The target is a glutaredoxin family protein from Planctomycetota.

Target sequence: MKIRIYSRQGCHLCEHAIDLVQSFRDDSEVVDVDSDPELIAQYGHRVPVIEIDGQSVLEGRIDESNVRRVLAEH

Starting nanobody, numbered sequentially along the chain: QVQLQESGGGLVQAGGSLKLSCTASGLVSSIIYMGWFRQIARKKREFVASIWTEDGSTNYLDSVKGRFIISRDDAKNTLYLQMNSLKPEDTAVYYCAAVISYYAGGPLKMKAYWGQGTQVTVSS

Co-folded model of the target and the binder:
């Protein structure tokens, strides 16, 4: 199971989502969309976005119960 | 559409400075992000620096932090990269990029645009 978190600098919702997901899976990858204009075009208005195995499963305001659910489903 | 034109590249000795410019035209009022990227020979294009138009927040590649300064002149629609303390490793083609946001009869959409690049060569 590969977990990816798309994030932007200065995004407080992103900081919360990263801390939360990484409390369950410290092997999750954080992707800074600022480093790629194509990622900004795809994710920049949606961040934070959680992908599991290439599928978007959560975005925006993310809470613990939803993280537990999507991790259990994969 | 947005068109981007880079300028200011050239040959400089190590320790020297250059200032790159990127002038934007077209739908410039829709630009939300601009950035500098570089292609070092035989390597993938890499991020150098970025600036968001809304709040002016900036980010830098770690190896250029403290040496390079990104800035914008909103009145001229021009992005700058002040490159100081240049090293031979900074030799690359430097590209300007911009992202616009727009509505097309539905949800907000975004699109990325690139310039054609300007060569920076740093001799030892």
């Amino acid at each position: 199971m590969k977990i990816r978190i798309y994030s932007r600098q200065g995004c407080h919702l992103c900081e919360h989502a990263i801390d939360l997901v990484q409390s369950f899976r410290d092997d999750s990858e954080v992707v800074d969309v600022d480093s790629d204009p194509e990622l900004i075009a795809q994710y920049g208005h949606r961040v934070p976005v959680i992908e599991i195995d290439g599928q978007s499963v959560l975005e925006g305001r993310i809470d613990e119960s939803n993280v537990r659910r999507v991790l259990a489903e994969h | 559409q947005v068109q981007l034109q880079e300028s200011g590249g050239g040959l400089v000795q190590a320790g020297g400075s250059l200032k790159l410019s990127c002038t934007a035209s077209g739908l410039v009022s829709s630009i939300i992000y601009m950035g500098w990227f570089r292609q070092i020979a035989r390597k993938k294009r890499e991020f150098v620096a970025s600036i968001w138009t809304e709040d002016g927040s900036t980010n830098y590649l770690d190896s250029v932090k403290g040496r390079f300064i990104i800035s914008r002149d909103d009145a001229k629609n021009t992005l700058y990269l002040q490159m100081n303390s240049l090293k031979p490793e900074d030799t690359a083609v430097y590209y300007c990029a911009a992202v616009i946001s727009y509505y097309a009869g539905g949800p907000l959409k975004m699109k990325a645009y690139w310039g054609q690049g300007t060569q920076v060569t740093v001799s030892s």

All structures and effects described here come from computational predictions evaluated at the interface, not from measurements.

## Design 1: positions 59, 97 and 99

Asn59Asp/Ala97Tyr/Val99Leu is a poorer predicted binder than the starting design, which remains the parent. In the parent's CDR3, Ala97 and Val99 rest on the target's helical Pro37, with Val99 also reaching Ile40, while Asn59 in CDR2 lies against target Gln9. The variant cannot be placed reliably. Larger side chains may crowd the helix, but no single swap can be blamed.

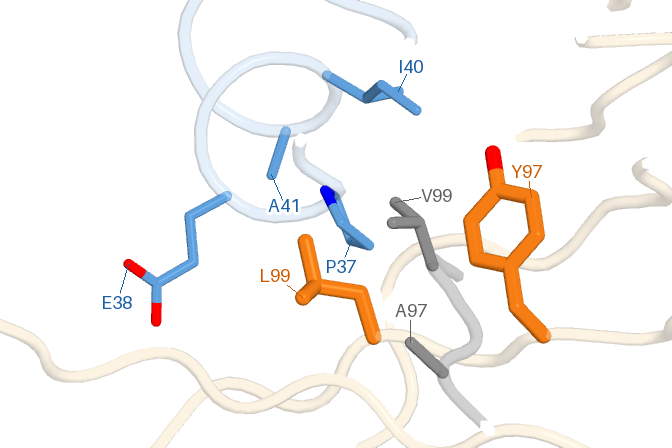
Val99Leu and Ala97Tyr near target Pro37, Glu38, Ile40 and Ala41, with old side chains gray, new ones orange and target residues blue. The close-ups each come from a single predicted structure, whose polar contacts are dashed; only those that persist from model to model count as bonds in the text.

## Design 2: positions 57, 59 and 108

Ser57Ile/Asn59Ala/Leu108Phe ranks level with the parent and is not kept. Ile57 picks up the packing on target Gln9 that Ala59 largely gives up, and Phe108 only grazes target His45, where leucine packed. The binder's Asp55 gains a salt bridge to target Arg8, while its Trp114 loses a hydrogen bond to Glu38. These exchanges may cancel.

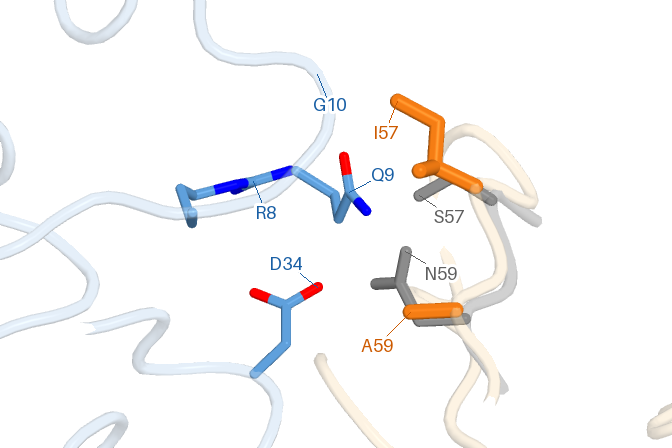
Asn59Ala and Ser57Ile beside target Arg8, Gln9, Gly10 and Asp34.

## Design 3: positions 55 and 108

Asp55Ser/Leu108Phe leaves predicted binding about unchanged, so the parent stays. Neither residue at binder position 55 makes a lasting contact, and Phe108 gives up leucine's packing on target His45. That contact seems to contribute little.

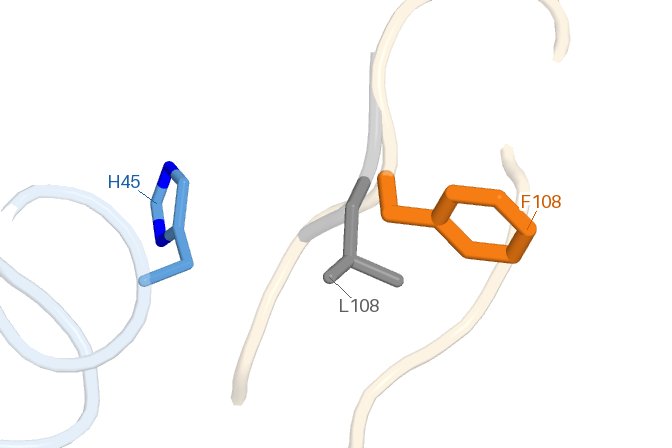
Leu108Phe shown with target His45.

## Design 4: positions 99 and 110

The predicted effect of Val99Pro/Met110Glu is negative. The parent's Val99 covers target Pro37 and Ile40, and its Met110 lies across Ala41, Gly44 and His45. No dependable pose emerges for the variant. Proline could distort CDR3, and glutamate would bring a charge to a largely nonpolar helix surface, so either may be responsible.

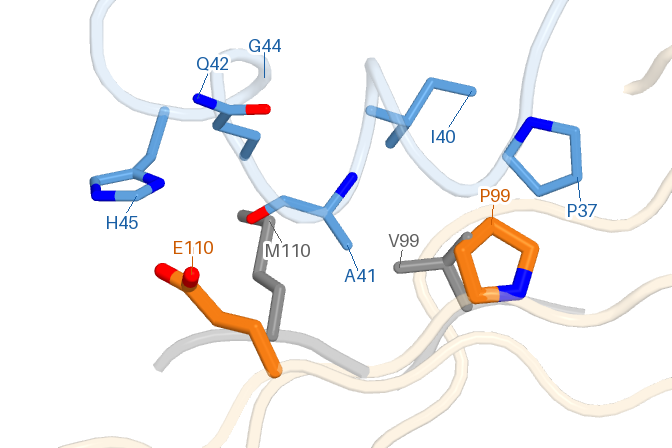
Met110Glu and Val99Pro, overlaid on the parent's pose, near target Pro37, Ile40, Ala41, Gln42, Gly44 and His45.

## Design 5: position 112

Ala112Pro is a better predicted binder and becomes the parent. This CDR3 position packs on target Pro37 both before and after. Elsewhere, the binder's Phe47 reaches Asp34, Asp55 pairs with Arg8 and Ser57 meets Gln9, although Ala97 leaves Pro37 and Trp114 loses its bond to Glu38. Proline restricts the backbone while offering a nonpolar ring, so it may hold CDR3 in a shape that seats the whole binder better.

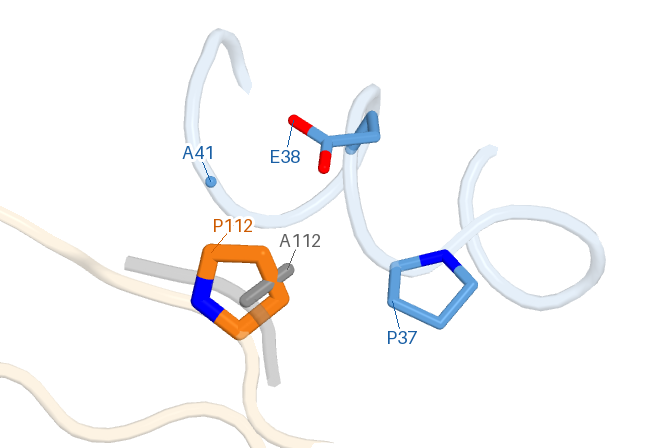
Ala112Pro next to target Pro37, Glu38 and Ala41.

## Design 6: position 110

Met110Trp brings a predicted loss against the new parent. Tryptophan touches the same target residues as methionine now does: Ile40, Ala41, Gly44 and His45. Other CDR3 residues gain packing, but CDR2 loses the salt bridge from Asp55 to target Arg8, the contact of Ser57 with Gln9 and a hydrogen bond from Asn59 to Asp32. The bulky indole may fit the helix only by loosening the other side of the interface.

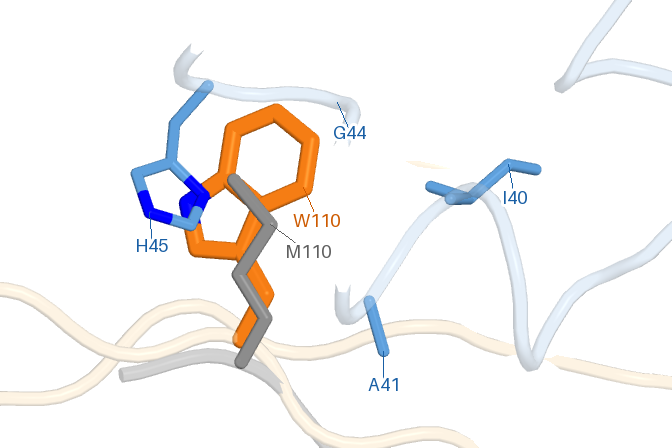
Met110Trp against target Ile40, Ala41, Gly44 and His45.

## Design 7: positions 55 and 59

Asp55Tyr/Asn59His is expected to be a weaker binder. Tyr55 forfeits the salt bridge with target Arg8 and finds no steady replacement. His59 packs on and hydrogen-bonds to target Gln9, in place of asparagine's bonds to Asp32 and Asp34. Trading partners of three charged residues for a bond to a neutral one plausibly explains the drop.

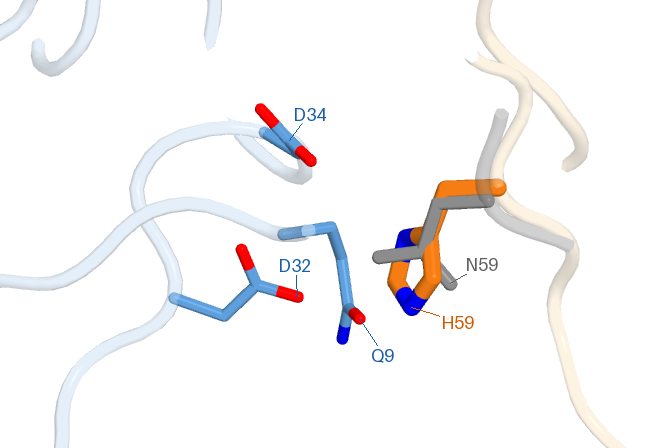
Asn59His among target Gln9, Asp32 and Asp34.

## Design 8: positions 50 and 110

Ser50His/Met110Trp also ranks lower than the parent. In CDR2, Ser50 only brushes target Asp34, whereas histidine packs on it and bonds to its backbone. However, the binder's Tyr33 and Phe47 stop packing on Asp34, and Trp52 loses its hydrogen bond there, which suggests crowding. Trp110 keeps methionine's helix contacts but is already unfavorable alone, so the effect of His50 is uncertain.

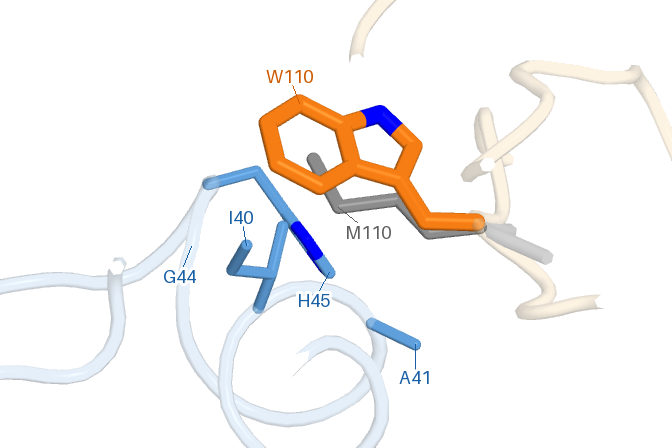
Met110Trp alongside target Ile40, Ala41, Gly44 and His45.

## Design 9: positions 33 and 110

With Tyr33Glu/Met110Val, the predicted effect is negative. Tyr33 in CDR1 bonds to the backbone of target Asp34 and packs on both Asp34 and Ile40; glutamate keeps only Ile40. The binder shifts, taking Val110 to target Glu38 and Gln42, and its framework residues Phe37 and Phe47 leave Ser35. Repulsion between Glu33 and target Asp34, or valine's shorter reach, could drive the move.

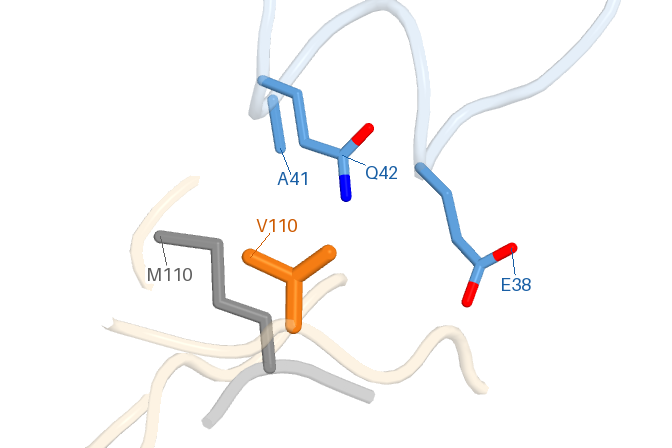
Met110Val near target Glu38, Ala41 and Gln42, with the parent laid onto the new pose.

## Design 10: position 110

Met110Arg alone causes a large predicted loss. Methionine's packing on target Ile40, Ala41, Gly44 and His45 gives way to a complex too uncertain to interpret. Both side chains are long and flexible, so the likely problem is arginine's charged tip, which is costly to bury on this mostly nonpolar patch.

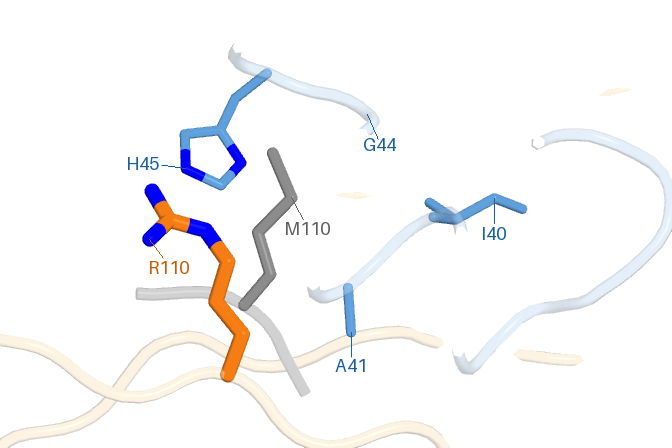
Met110Arg shown with target Ile40, Ala41, Gly44 and His45.

## Design 11: positions 33 and 57

Tyr33Trp/Ser57Gln is expected to be a stronger binder, and both swaps join Pro112 in the parent. Trp33 hydrogen-bonds to the side chain of target Asp34, where tyrosine bonded to the backbone, and adds Pro37 to its packing on Asp34 and Ile40. Gln57 extends serine's contact with target Gln9 to Gly10, and the binder's Ser50 also bonds to Asp34. An indole suits a spot where a carboxylate borders nonpolar residues, though the two swaps cannot be credited separately.

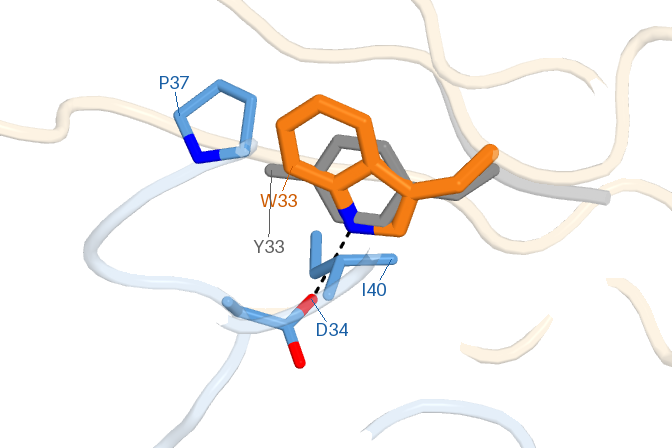
Tyr33Trp beside target Asp34, Pro37 and Ile40.

## Design 12: positions 57, 59 and 112

Gln57Tyr/Asn59Lys/Pro112Val is a poorer predicted binder. Lys59 turns asparagine's hydrogen bond with target Asp32 into a salt bridge, Tyr57 keeps Gln9 but loses Gly10, and Val112 matches proline's contacts with Pro37 and Glu38. Meanwhile, the binder's Trp33 bonds to the backbone of Asp34 instead of its side chain, and its Phe37 leaves Ser35 and Asp36. The new ion pair apparently cannot offset these changes or the loss of proline's rigidity.

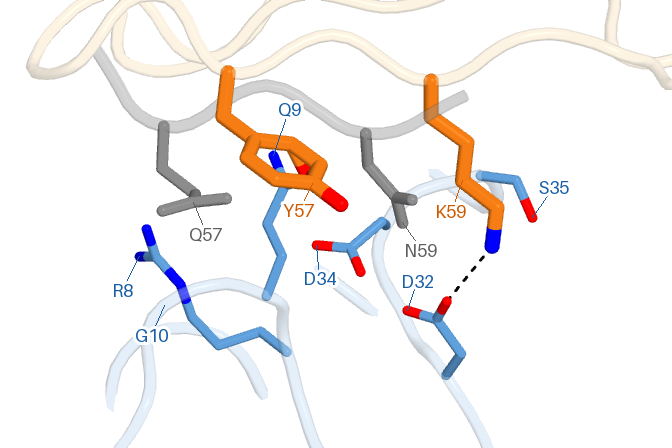
Asn59Lys and Gln57Tyr near target Arg8, Gln9, Gly10, Asp32, Asp34 and Ser35.

## Design 13: positions 52, 55 and 59

Trp52His/Asp55Glu/Asn59Thr ranks far lower. His52 preserves the hydrogen bond to target Asp34 but loses tryptophan's packing on Arg8 and Ile40. Glu55 keeps the charge yet misses Arg8, and Thr59 drops the bond to Asp32. The binder's Trp33 and Ser50 also lose their bonds to Asp34. Even chemically similar replacements seem to unravel this CDR2 network when combined.

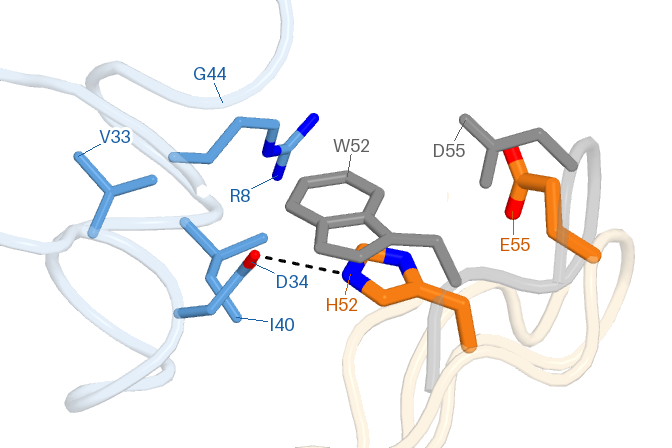
Trp52His and Asp55Glu with target Arg8, Val33, Asp34, Ile40 and Gly44.

## Design 14: positions 52 and 59

Trp52Gly/Asn59Val is expected to be a much weaker binder, and no trustworthy pose is found. Glycine removes the ring that spans target Arg8 and Ile40 and bonds to Asp34, while valine cannot reproduce asparagine's bond to Asp32. Other designs that replace Asn59 rank less badly, which points toward the missing Trp52 without isolating it.

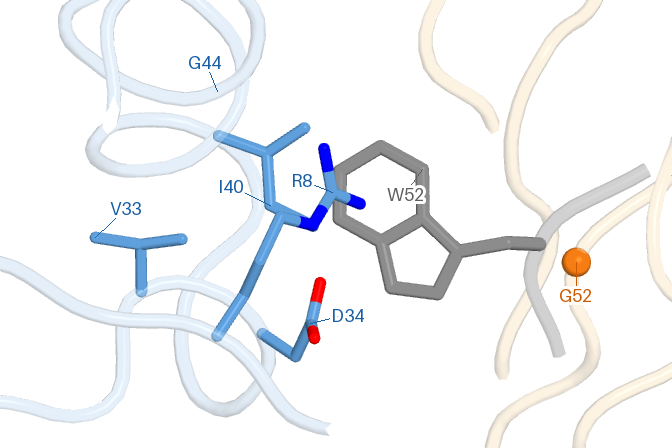
Trp52Gly shown with target Arg8, Val33, Asp34, Ile40 and Gly44.

## Design 15: positions 28, 32 and 110

Val28Thr/Ile32Val/Met110Tyr gives a predicted gain, and all three swaps are carried forward. The two CDR1 positions have no steady target contact before or after, and Tyr110 packs on target Ala41 and His45, as methionine does in the parent. The binder's Trp52 now also reaches Val33 and Gly44, and its Val99 reaches Ala41, while some framework packing is lost. Tyrosine, uncharged and smaller than tryptophan, may let the binder settle closer, but the CDR1 swaps could act indirectly too.

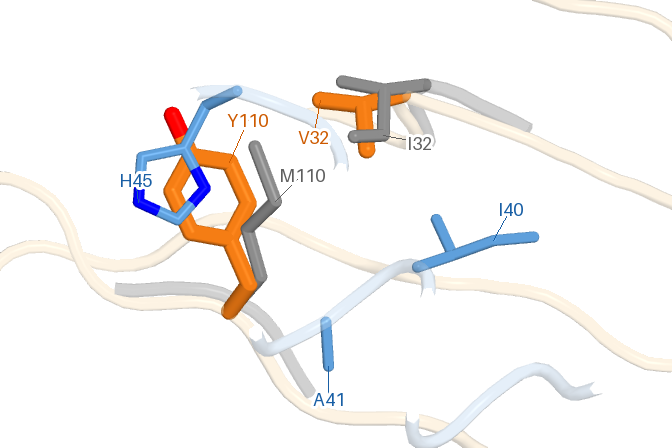
Met110Tyr and Ile32Val, with target Ile40, Ala41 and His45.

## Design 16: positions 33 and 111

Trp33Tyr/Lys111Asn is a far poorer predicted binder. Tyr33 returns to bonding with the backbone of target Asp34 and keeps Ile40 but loses Pro37, and the binder's Trp52 leaves target Val33. Position 111 in CDR3 only skims target Ala41 with either residue. The contacts implicate the lost tryptophan, although removing lysine's charge near an acidic surface may also matter.

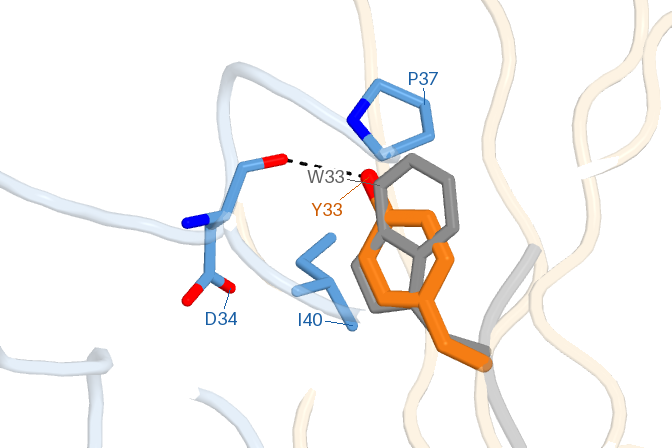
Trp33Tyr next to target Asp34, Pro37 and Ile40.

## What the predictions favor

Design 15 is the best overall, carrying Val28Thr/Ile32Val/Tyr33Trp/Ser57Gln/Met110Tyr/Ala112Pro. It ranks far higher than the start, and its interface is predicted with confidence.

Its sequence: QVQLQESGGGLVQAGGSLKLSCTASGLTSSIVWMGWFRQIARKKREFVASIWTEDGQTNYLDSVKGRFIISRDDAKNTLYLQMNSLKPEDTAVYYCAAVISYYAGGPLKYKPYWGQGTQVTVSS

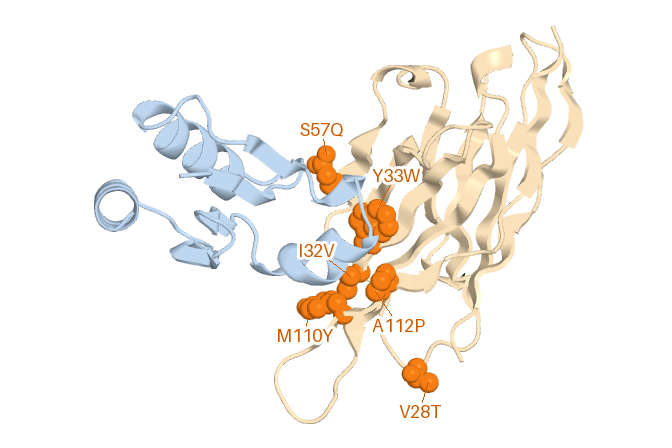
The whole final complex, with the target pale blue, the binder pale orange and side chains that differ from the start as orange spheres.

The predictions favor a binder that surrounds target Asp34 with hydrogen-bond donors while covering the nonpolar surface beside it. Tryptophans at binder positions 33 and 52 do both, supported by a small Ser50. Toward the edge, Asp55 pairs with target Arg8, Gln57 lies along Gln9 and Gly10, and Asn59 bonds to Asp32.

On the target helix carrying Pro37, Ile40, Ala41 and His45, the preference is for compact nonpolar residues, Val99 and a rigid Pro112, with uncharged tyrosine or methionine at 110. Framework Phe37, Phe47 and Trp114 complete the cover over target Asp34, Ser35 and Pro37.

The clearest swaps to avoid are arginine and tryptophan at 110, each unfavorable alone. Evidence from combined swaps also argues against shrinking either Trp33 or Trp52, placing glutamate at 33 or 110, and enlarging 50, 97 or 99. A new contact is a poor trade in these models when it disturbs the bonds around target Asp34.